User: What is the target?

Advisor: It is RelE, an addiction module toxin from Desulfitobacteriaceae. All structures and binding effects discussed here are computed, not measured.

User: Where does this 64-residue minibinder sit on it?

Target: MRFYKGWNIIKIKYKNKKIQKQCTDYCLAKKDFGVQVAEKLFSLIEFINNACNLNDVAVIPTHHLHPLHGARNGEFSLDLGRRLGWRLIVIPLNDEGNKWDTNDISIIYKSTSVILVLEVSNHYE

Starting binder: TYEALRRMLARAARAHREIHRELKAAYQSPRPNPRRIRRLERLLFDSGFLMFELRREIQKIENQ

The two are predicted to dock like this:
């Protein structure tokens, strides 16, 4: 067991069937978002699947993982590419499958084992 | 072949993790090198997308 220290595999869940298909069916992603965004999306999904936790994602600014605020509190954004303007919006879930009660980013990033994917969006907020 | 695709996926996954580790170290350097960082970011994207492509081909074989 070369990786017995704990494979902290982040499970990815999807809010609805539409976003699930968009993030798992490459042909549909290309149709909905274009080739460049679809490639970045599927690469990002692989990156998250291979990260130990969200802190591994956040420690480099490549995807600019960050919390959203106000009406979107509990939601987080990841950039799909520096100049694409597209982003993946997710909700990190606690062990009970709910939004975290805390706003402590360190706790959320280290302890999240499940993220809920809400949307792929080109809207700025 | 199927077995060859699985070996390629395992290699791509190891490379992806090593690139991620190198990229973390590059950003933490007291004198970050922007050209190296851009190269590592490109490699991270390429290896991640390669992993996706390999998983898709393996799944096609597993599903017929």
């Amino acid at each position: 067991m070369r990786f017995y220290k704990g494979w902290n595999i982040i499970k990815i869940k999807y809010k609805n069937k539409k976003i699930q298909k968009q993030c798992t069916d490459y042909c549909l992603a290309k149709k909905d978002f274009g080739v460049q965004v679809a490639e970045k999306l599927f690469s990002l999904i692989e990156f998250i699947n291979n990260a130990c936790n969200l802190n591994d994602v956040a420690v480099i600014p490549t995807h600019h993982l960050h919390p959203l605020h106000g009406a979107r509190n509990g939601e987080f954004s990841l950039d799909l590419g520096r100049r694409l303007g597209w982003r993946l919006i997710v909700i990190p879930l606690n062990d009970e499958g709910n939004k975290w009660d805390t706003n402590d980013i360190s706790i959320i990033y280290k302890s999240t084992s499940v993220i809920l994917v809400l949307e792929v969006s080109n809207h700025y907020e | 072949t199927y077995e060859a695709l699985r070996r390629m996926l395992a290699r791509a996954a190891r490379a992806h993790r090593e690139i991620h580790r190198e990229l973390k170290a590059a950003y933490q350097s007291p004198r970050p090198n922007p050209r190296r960082i851009r190269r590592l970011e490109r490699l991270l994207f390429d290896s991640g997308f390669l992993m996706f492509e390999l998983r898709r081909e393996i799944q096609k074989i597993e599903n017929q």

Advisor: Its two helices lie against the target's helical residues Tyr26, Glu39, Lys40, Phe42, Ser43, Glu46, Phe47, Asp56 and Val59, and a loop bearing Ile60, Pro61 and Thr62. The site mixes nonpolar patches with charged groups.

User: Taking this design as the baseline, I start with the binder mutations p.Leu23Asp and p.Glu41Asp. Leu23, in helix 1, rests on target Ile60. Glu41, in helix 2, hydrogen-bonds to target Thr62 and forms a salt bridge with Arg82. Does the mutant bind more or less avidly?

Advisor: Far less avidly, by prediction, with no reliable binding arrangement. A charge beside nonpolar Ile60 is probably costly, and the shorter acid may miss Arg82.

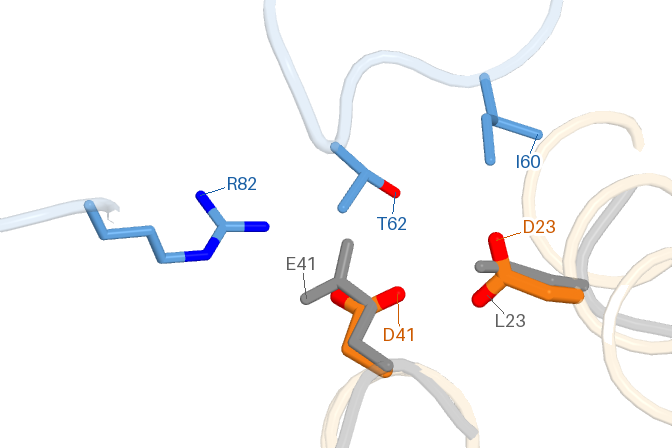
Binder p.Leu23Asp and p.Glu41Asp, overlaid on the baseline pose near target Ile60, Thr62 and Arg82, with old side chains gray, new ones orange and target residues blue. Here and below, any dashes link polar atoms that lie close in one sampled model; the text counts only contacts that most of the models share.

User: In helix 2, Leu44 touches target Phe47, Met51 touches Glu46, and Arg56 grazes Tyr26. Do p.Leu44Glu, p.Met51Phe and p.Arg56Glu favour or disfavour binding?

Advisor: They strongly disfavour predicted binding, leaving the placement uncertain. A carboxylate against Phe47's ring is a plausible cause, though none is tested alone.

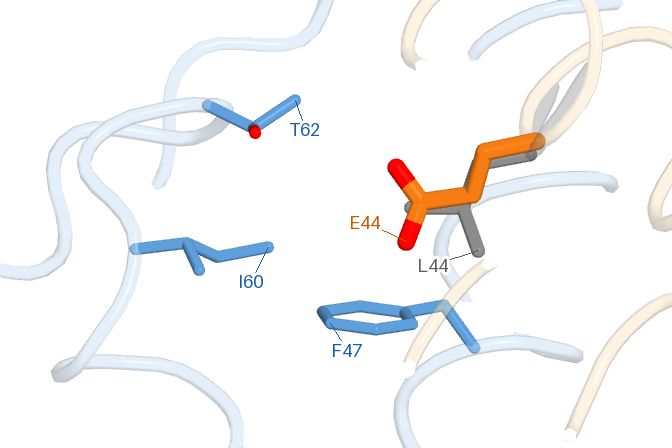
Binder p.Leu44Glu, overlaid on the baseline pose near target Phe47, Ile60 and Thr62.

User: Should I expect a boost from p.Leu23Ile with p.Lys24Tyr? In helix 1, Leu23 meets target Ile60, while Lys24 pairs with Asp56 and lies across Val59 and Ile60.

Advisor: No, expect a steep decline, with no dependable pose. Tyrosine cannot supply lysine's charge, and isoleucine's branching may fit differently.

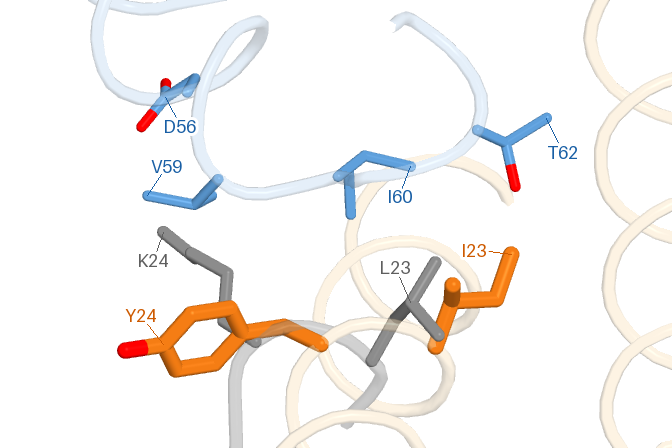
Binder p.Leu23Ile and p.Lys24Tyr near target Asp56, Val59 and Ile60.

User: Is p.Glu41Leu with p.Leu44Met and p.Phe52Tyr better, worse or the same? Glu41 holds target Thr62 and Arg82, Leu44 meets Phe47, and Phe52, also in helix 2, sits against Tyr26, Phe42 and Glu46.

Advisor: Much worse in the model, which finds no convincing complex. Leucine cannot make Glu41's polar bonds, and tyrosine's hydroxyl may suit the aromatic patch poorly.

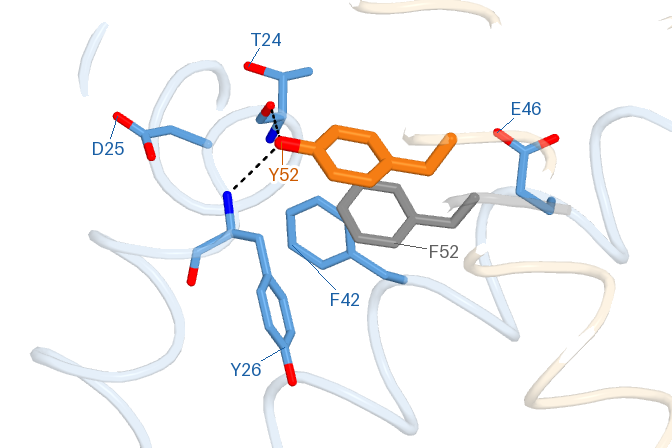
Binder p.Phe52Tyr near target Tyr26, Phe42 and Glu46.

User: How do p.Thr1Glu, p.Phe45His and p.Arg55Thr alter the interaction? Terminal Thr1 has no lasting contact. In helix 2, Phe45 touches target Lys40 and Ser43, with a backbone hydrogen bond to Ser43, and Arg55 pairs with Glu46.

Advisor: The predicted interaction is enhanced, and all three carry into the new baseline. His45 keeps phenylalanine's contacts and adds Glu39, while Glu1 and Thr55 make no stable contact. A polar ring may suit these polar neighbours, though the credit cannot be divided.

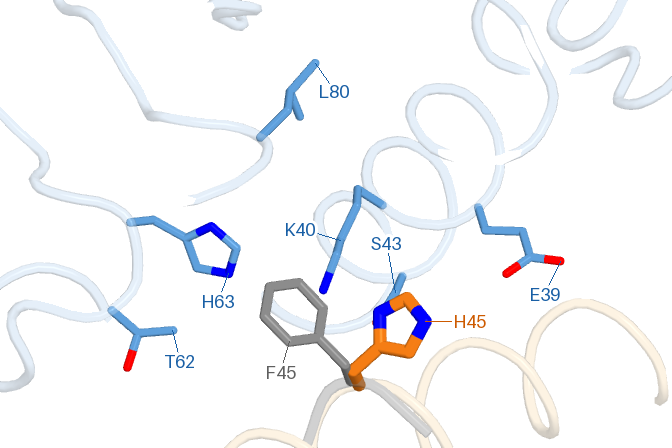
Binder p.Phe45His near target Glu39, Lys40 and Ser43.

User: Is p.His20Leu with p.Gln28Ala and p.His45Phe an upgrade? In helix 1, His20 touches target Phe47 and Asp56, hydrogen-bonding to the latter's backbone, and Gln28 has no regular partner. His45 meets Glu39, Lys40 and Ser43.

Advisor: No, a large predicted downgrade. Leu20 adds Ile60 but loses the hydrogen bond, Ala28 stays unengaged, and Phe45 keeps histidine's contacts. Elsewhere, binder Tyr27 gains Val59 and Leu44 gains Ile60, but Glu41 leaves Thr62 and Phe49 leaves Phe42. The added nonpolar contact apparently cannot offset these losses.

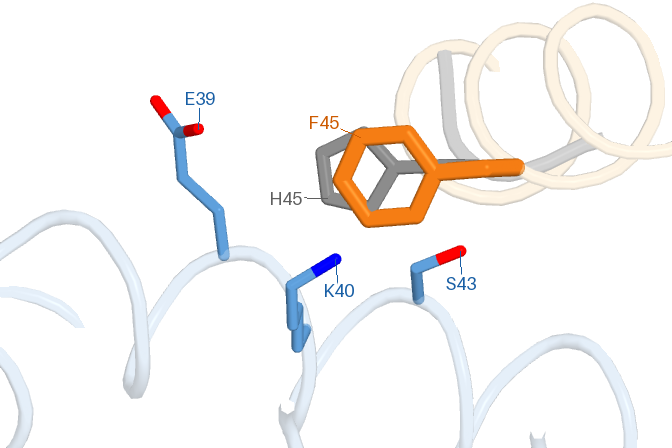
Binder p.His45Phe near target Glu39, Lys40 and Ser43.

User: Does the p.Lys24Leu, p.Leu44Phe mutant bind more or less avidly? Lys24 contacts target Asp56, Val59 and Ile60, and Leu44 contacts Phe47.

Advisor: Far less avidly, the prediction says, and its position is unresolved. Leucine cannot pair with Asp56, and the larger ring at 44 might also contribute.

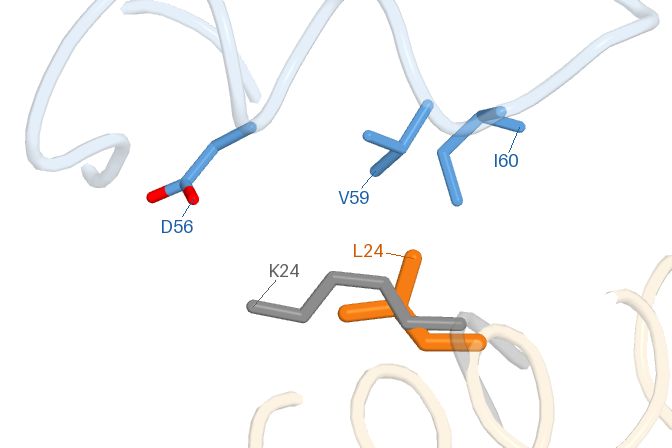
Binder p.Lys24Leu near target Asp56, Val59 and Ile60.

User: Do p.His16Phe, p.Leu23Tyr and p.Glu41Phe favour or disfavour binding? His16, in helix 1, touches target Phe47, Leu23 touches Ile60, and Glu41 bonds to Thr62.

Advisor: They heavily disfavour modelled binding, and no trustworthy pose emerges. Bulky rings may crowd the target's loop, and phenylalanine cannot replace the hydrogen bond to Thr62.

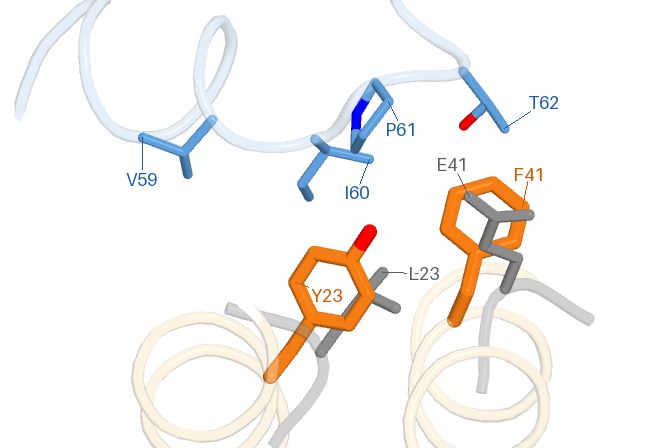
Binder p.Leu23Tyr and p.Glu41Phe near target Ile60, Pro61 and Thr62.

User: Should p.Glu41Ser, p.Leu44Asn and p.Phe52Tyr boost binding? The old residues meet target Thr62, Phe47 and the Tyr26 and Phe42 patch, respectively.

Advisor: No, expect a sharp decline, without a settled pose. Serine may be too short for Thr62, and the other mutations bring polar groups to aromatic surfaces.

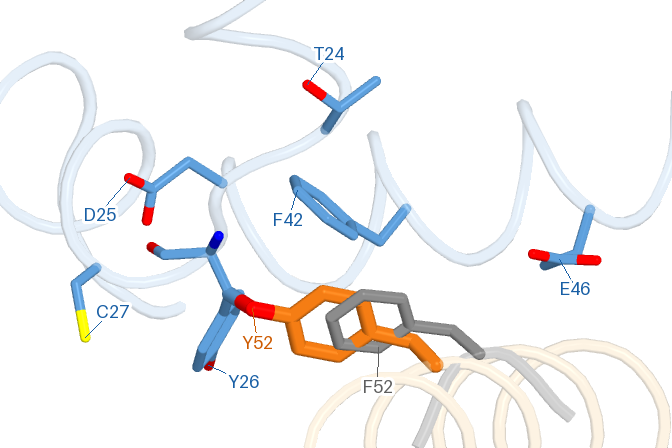
Binder p.Phe52Tyr near target Tyr26, Phe42 and Glu46.

User: Is p.His45Phe with p.Phe52Ala better, worse or the same? His45 lies against target Glu39, Lys40 and Ser43, and Phe52 against Tyr26, Phe42 and Glu46.

Advisor: Far worse by prediction, with no credible placement. The starting design docks with Phe45, so suspicion falls mainly on alanine, which would leave the aromatic patch uncovered.

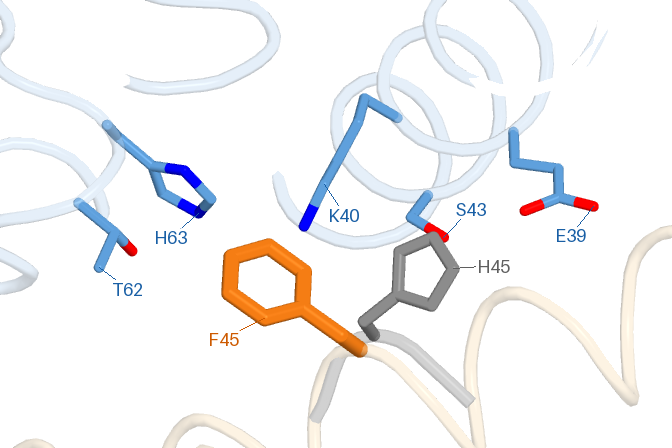
Binder p.His45Phe near target Glu39, Lys40 and Ser43.

User: How do p.Lys24Trp and p.Phe49Asn alter the interaction? Lys24 pairs with target Asp56 beside Val59 and Ile60. Phe49, in helix 2, touches Tyr26, Glu39 and Phe42.

Advisor: The computed interaction is greatly diminished, and the binder has no clear resting place. Tryptophan forfeits the charge pair, and asparagine is probably too small and polar for the aromatic patch.

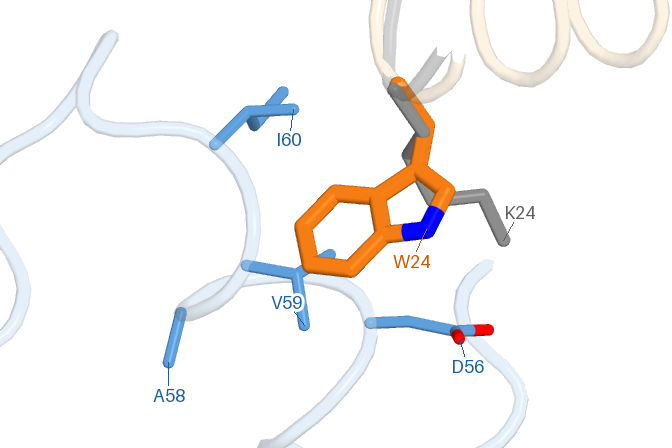
Binder p.Lys24Trp, overlaid on the baseline pose near target Asp56, Val59 and Ile60.

User: Is p.Lys24Tyr with p.Glu41Asp and p.Phe52Tyr an upgrade? Lys24 meets target Asp56, Val59 and Ile60, Glu41 meets Thr62, and Phe52 meets Tyr26, Phe42 and Glu46.

Advisor: No, a major downgrade in the model. Asp41 and Tyr52 keep their predecessors' contacts, but Tyr24 retains only Val59. Binder Tyr27 leaves Ile60 and gains a hydrogen bond to Thr62, while His20 picks up Ile60. The lost salt bridge and shifted loop contacts may be responsible.

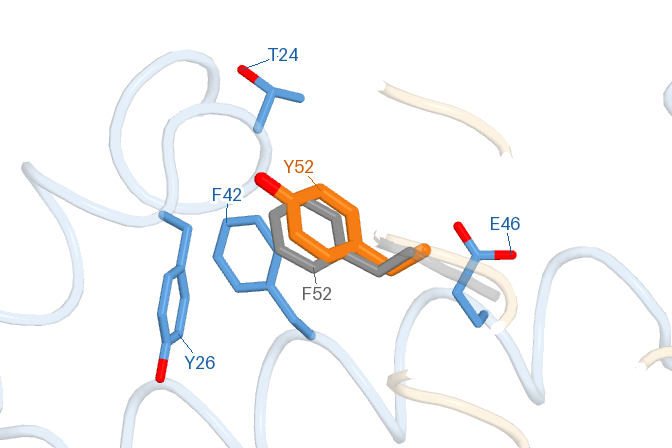
Binder p.Phe52Tyr near target Tyr26, Phe42 and Glu46.

User: Do p.His20Arg and p.Leu23Ile make it bind more or less avidly? His20 touches target Phe47 and bonds to the Asp56 backbone, and Leu23 touches Ile60.

Advisor: Less avidly, as computed. Arg20 keeps Phe47 but abandons Asp56, reaching Ile60 and bonding to the backbone of target Asn50. Ile23 still touches Ile60, which binder Tyr27 loses. The longer arginine may disturb packing along helix 1.

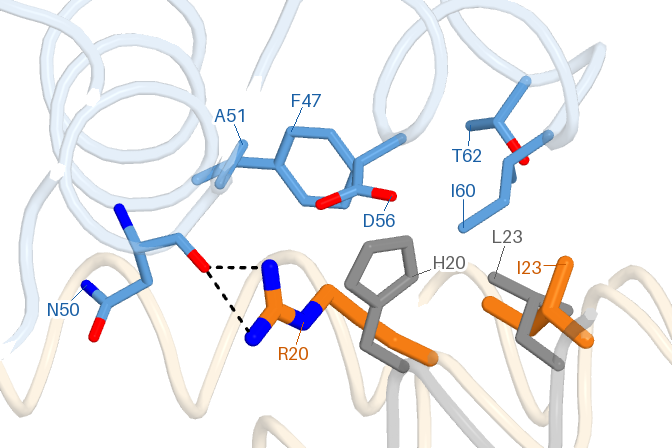
Binder p.His20Arg and p.Leu23Ile near target Phe47, Asn50, Asp56 and Ile60.

User: Do p.Leu44Phe and p.Thr55Arg favour or disfavour binding? Leu44 rests on target Phe47, and Thr55 has no persistent partner.

Advisor: They favour predicted binding, and both enter the baseline. Phe44 stays against Phe47, and Arg55 restores the salt bridge to Glu46, a likely source of the gain. Phenylalanine seems tolerable at 44, which points to p.Lys24Leu in their earlier pairing.

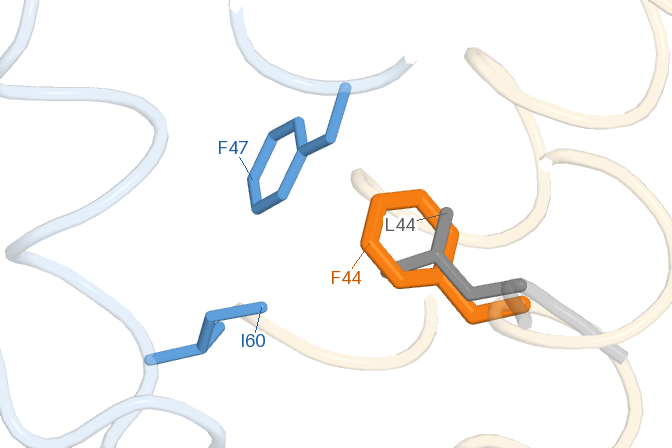
Binder p.Leu44Phe near target Phe47 and Ile60.

User: Should I expect a boost from p.His16Gln, p.Phe44Leu and p.Arg56His? His16 and Phe44 both touch target Phe47, and Arg56 only brushes Tyr26.

Advisor: Yes, a boost is predicted, and this mutant becomes the baseline. Gln16 keeps Phe47 and hydrogen-bonds to target Asn50, as do binder Arg17 and the backbone of Ala13. Leu44 also keeps Phe47, while His56 has no lasting contact. The new bonds around Asn50 plausibly explain the gain, though no mutation is isolated.

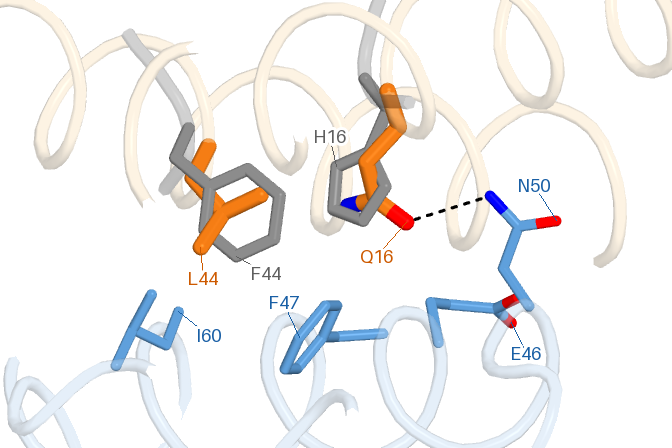
Binder p.His16Gln and p.Phe44Leu near target Glu46, Phe47 and Asn50.

User: Is p.Gln16Glu with p.Leu44Val better, worse or the same? Gln16 bonds to target Asn50, and both old residues touch Phe47.

Advisor: Much worse, according to the prediction. Glu16 merely skims Glu46, Phe47 and Asn50, while Val44 keeps Phe47. Binder His20 trades Asp56 for Asn50, and Phe52 gains target Thr24. Glutamate lacks glutamine's hydrogen-bond donor and may be repelled by Glu46, while valine offers less surface.

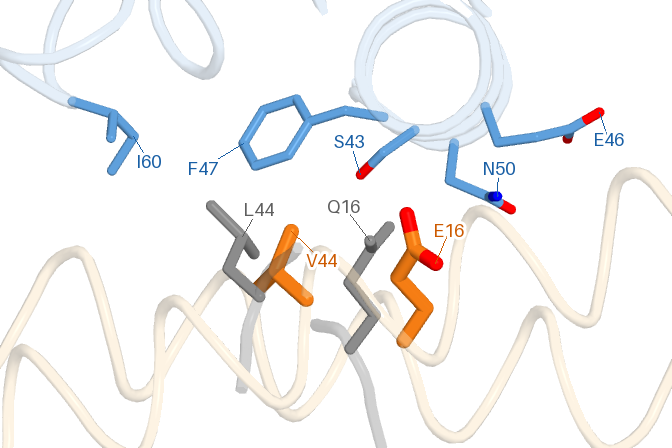
Binder p.Gln16Glu and p.Leu44Val near target Glu46, Phe47 and Asn50.

User: Which design is best overall?

Advisor: The baseline carrying p.Thr1Glu, p.His16Gln, p.Phe45His and p.Arg56His, with positions 44 and 55 back at their original residues. It has a confidently modelled interface and is predicted to bind far better than the starting design.

Final binder: EYEALRRMLARAARAQREIHRELKAAYQSPRPNPRRIRRLERLLHDSGFLMFELRHEIQKIENQ

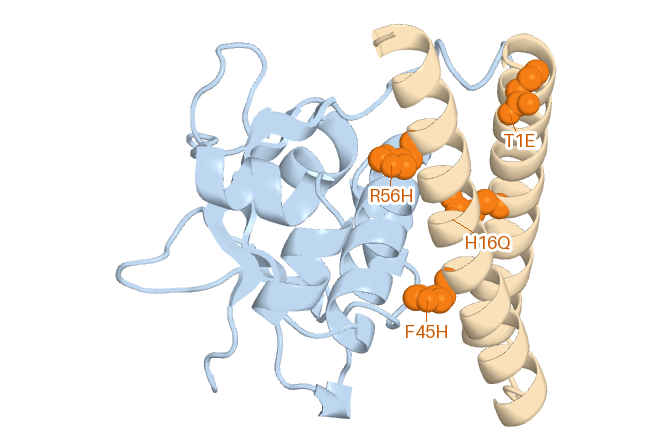
The final complex, with the target pale blue, the binder pale orange and side chains that differ from the start as orange spheres.

User: What does this target want from a binder?

Advisor: The predictions favour nonpolar side chains on its nonpolar patches: binder Phe49 and Phe52 on target Tyr26 and Phe42, leucine or phenylalanine at 44 on Phe47, and Leu23 and Tyr27 on Ile60. Around these they favour well-placed polar partners: Gln16 and Arg17 for target Asn50, His20 for the Asp56 backbone, Glu41 for Thr62, His45 beside Glu39, Lys40 and Ser43, and Arg55 for Glu46. Every mutant replacing Lys24 fares far worse, although it touches only Val59 in the final model, so its salt bridge may not be the whole explanation.

The predictions argue against acids at binder positions 16, 23 and 44, small or more polar residues at 44, 49 and 52, and giving up the hydrogen bonds of His20 or Glu41 for extra nonpolar contact. Because the mutations always come in groups, each preference remains an inference.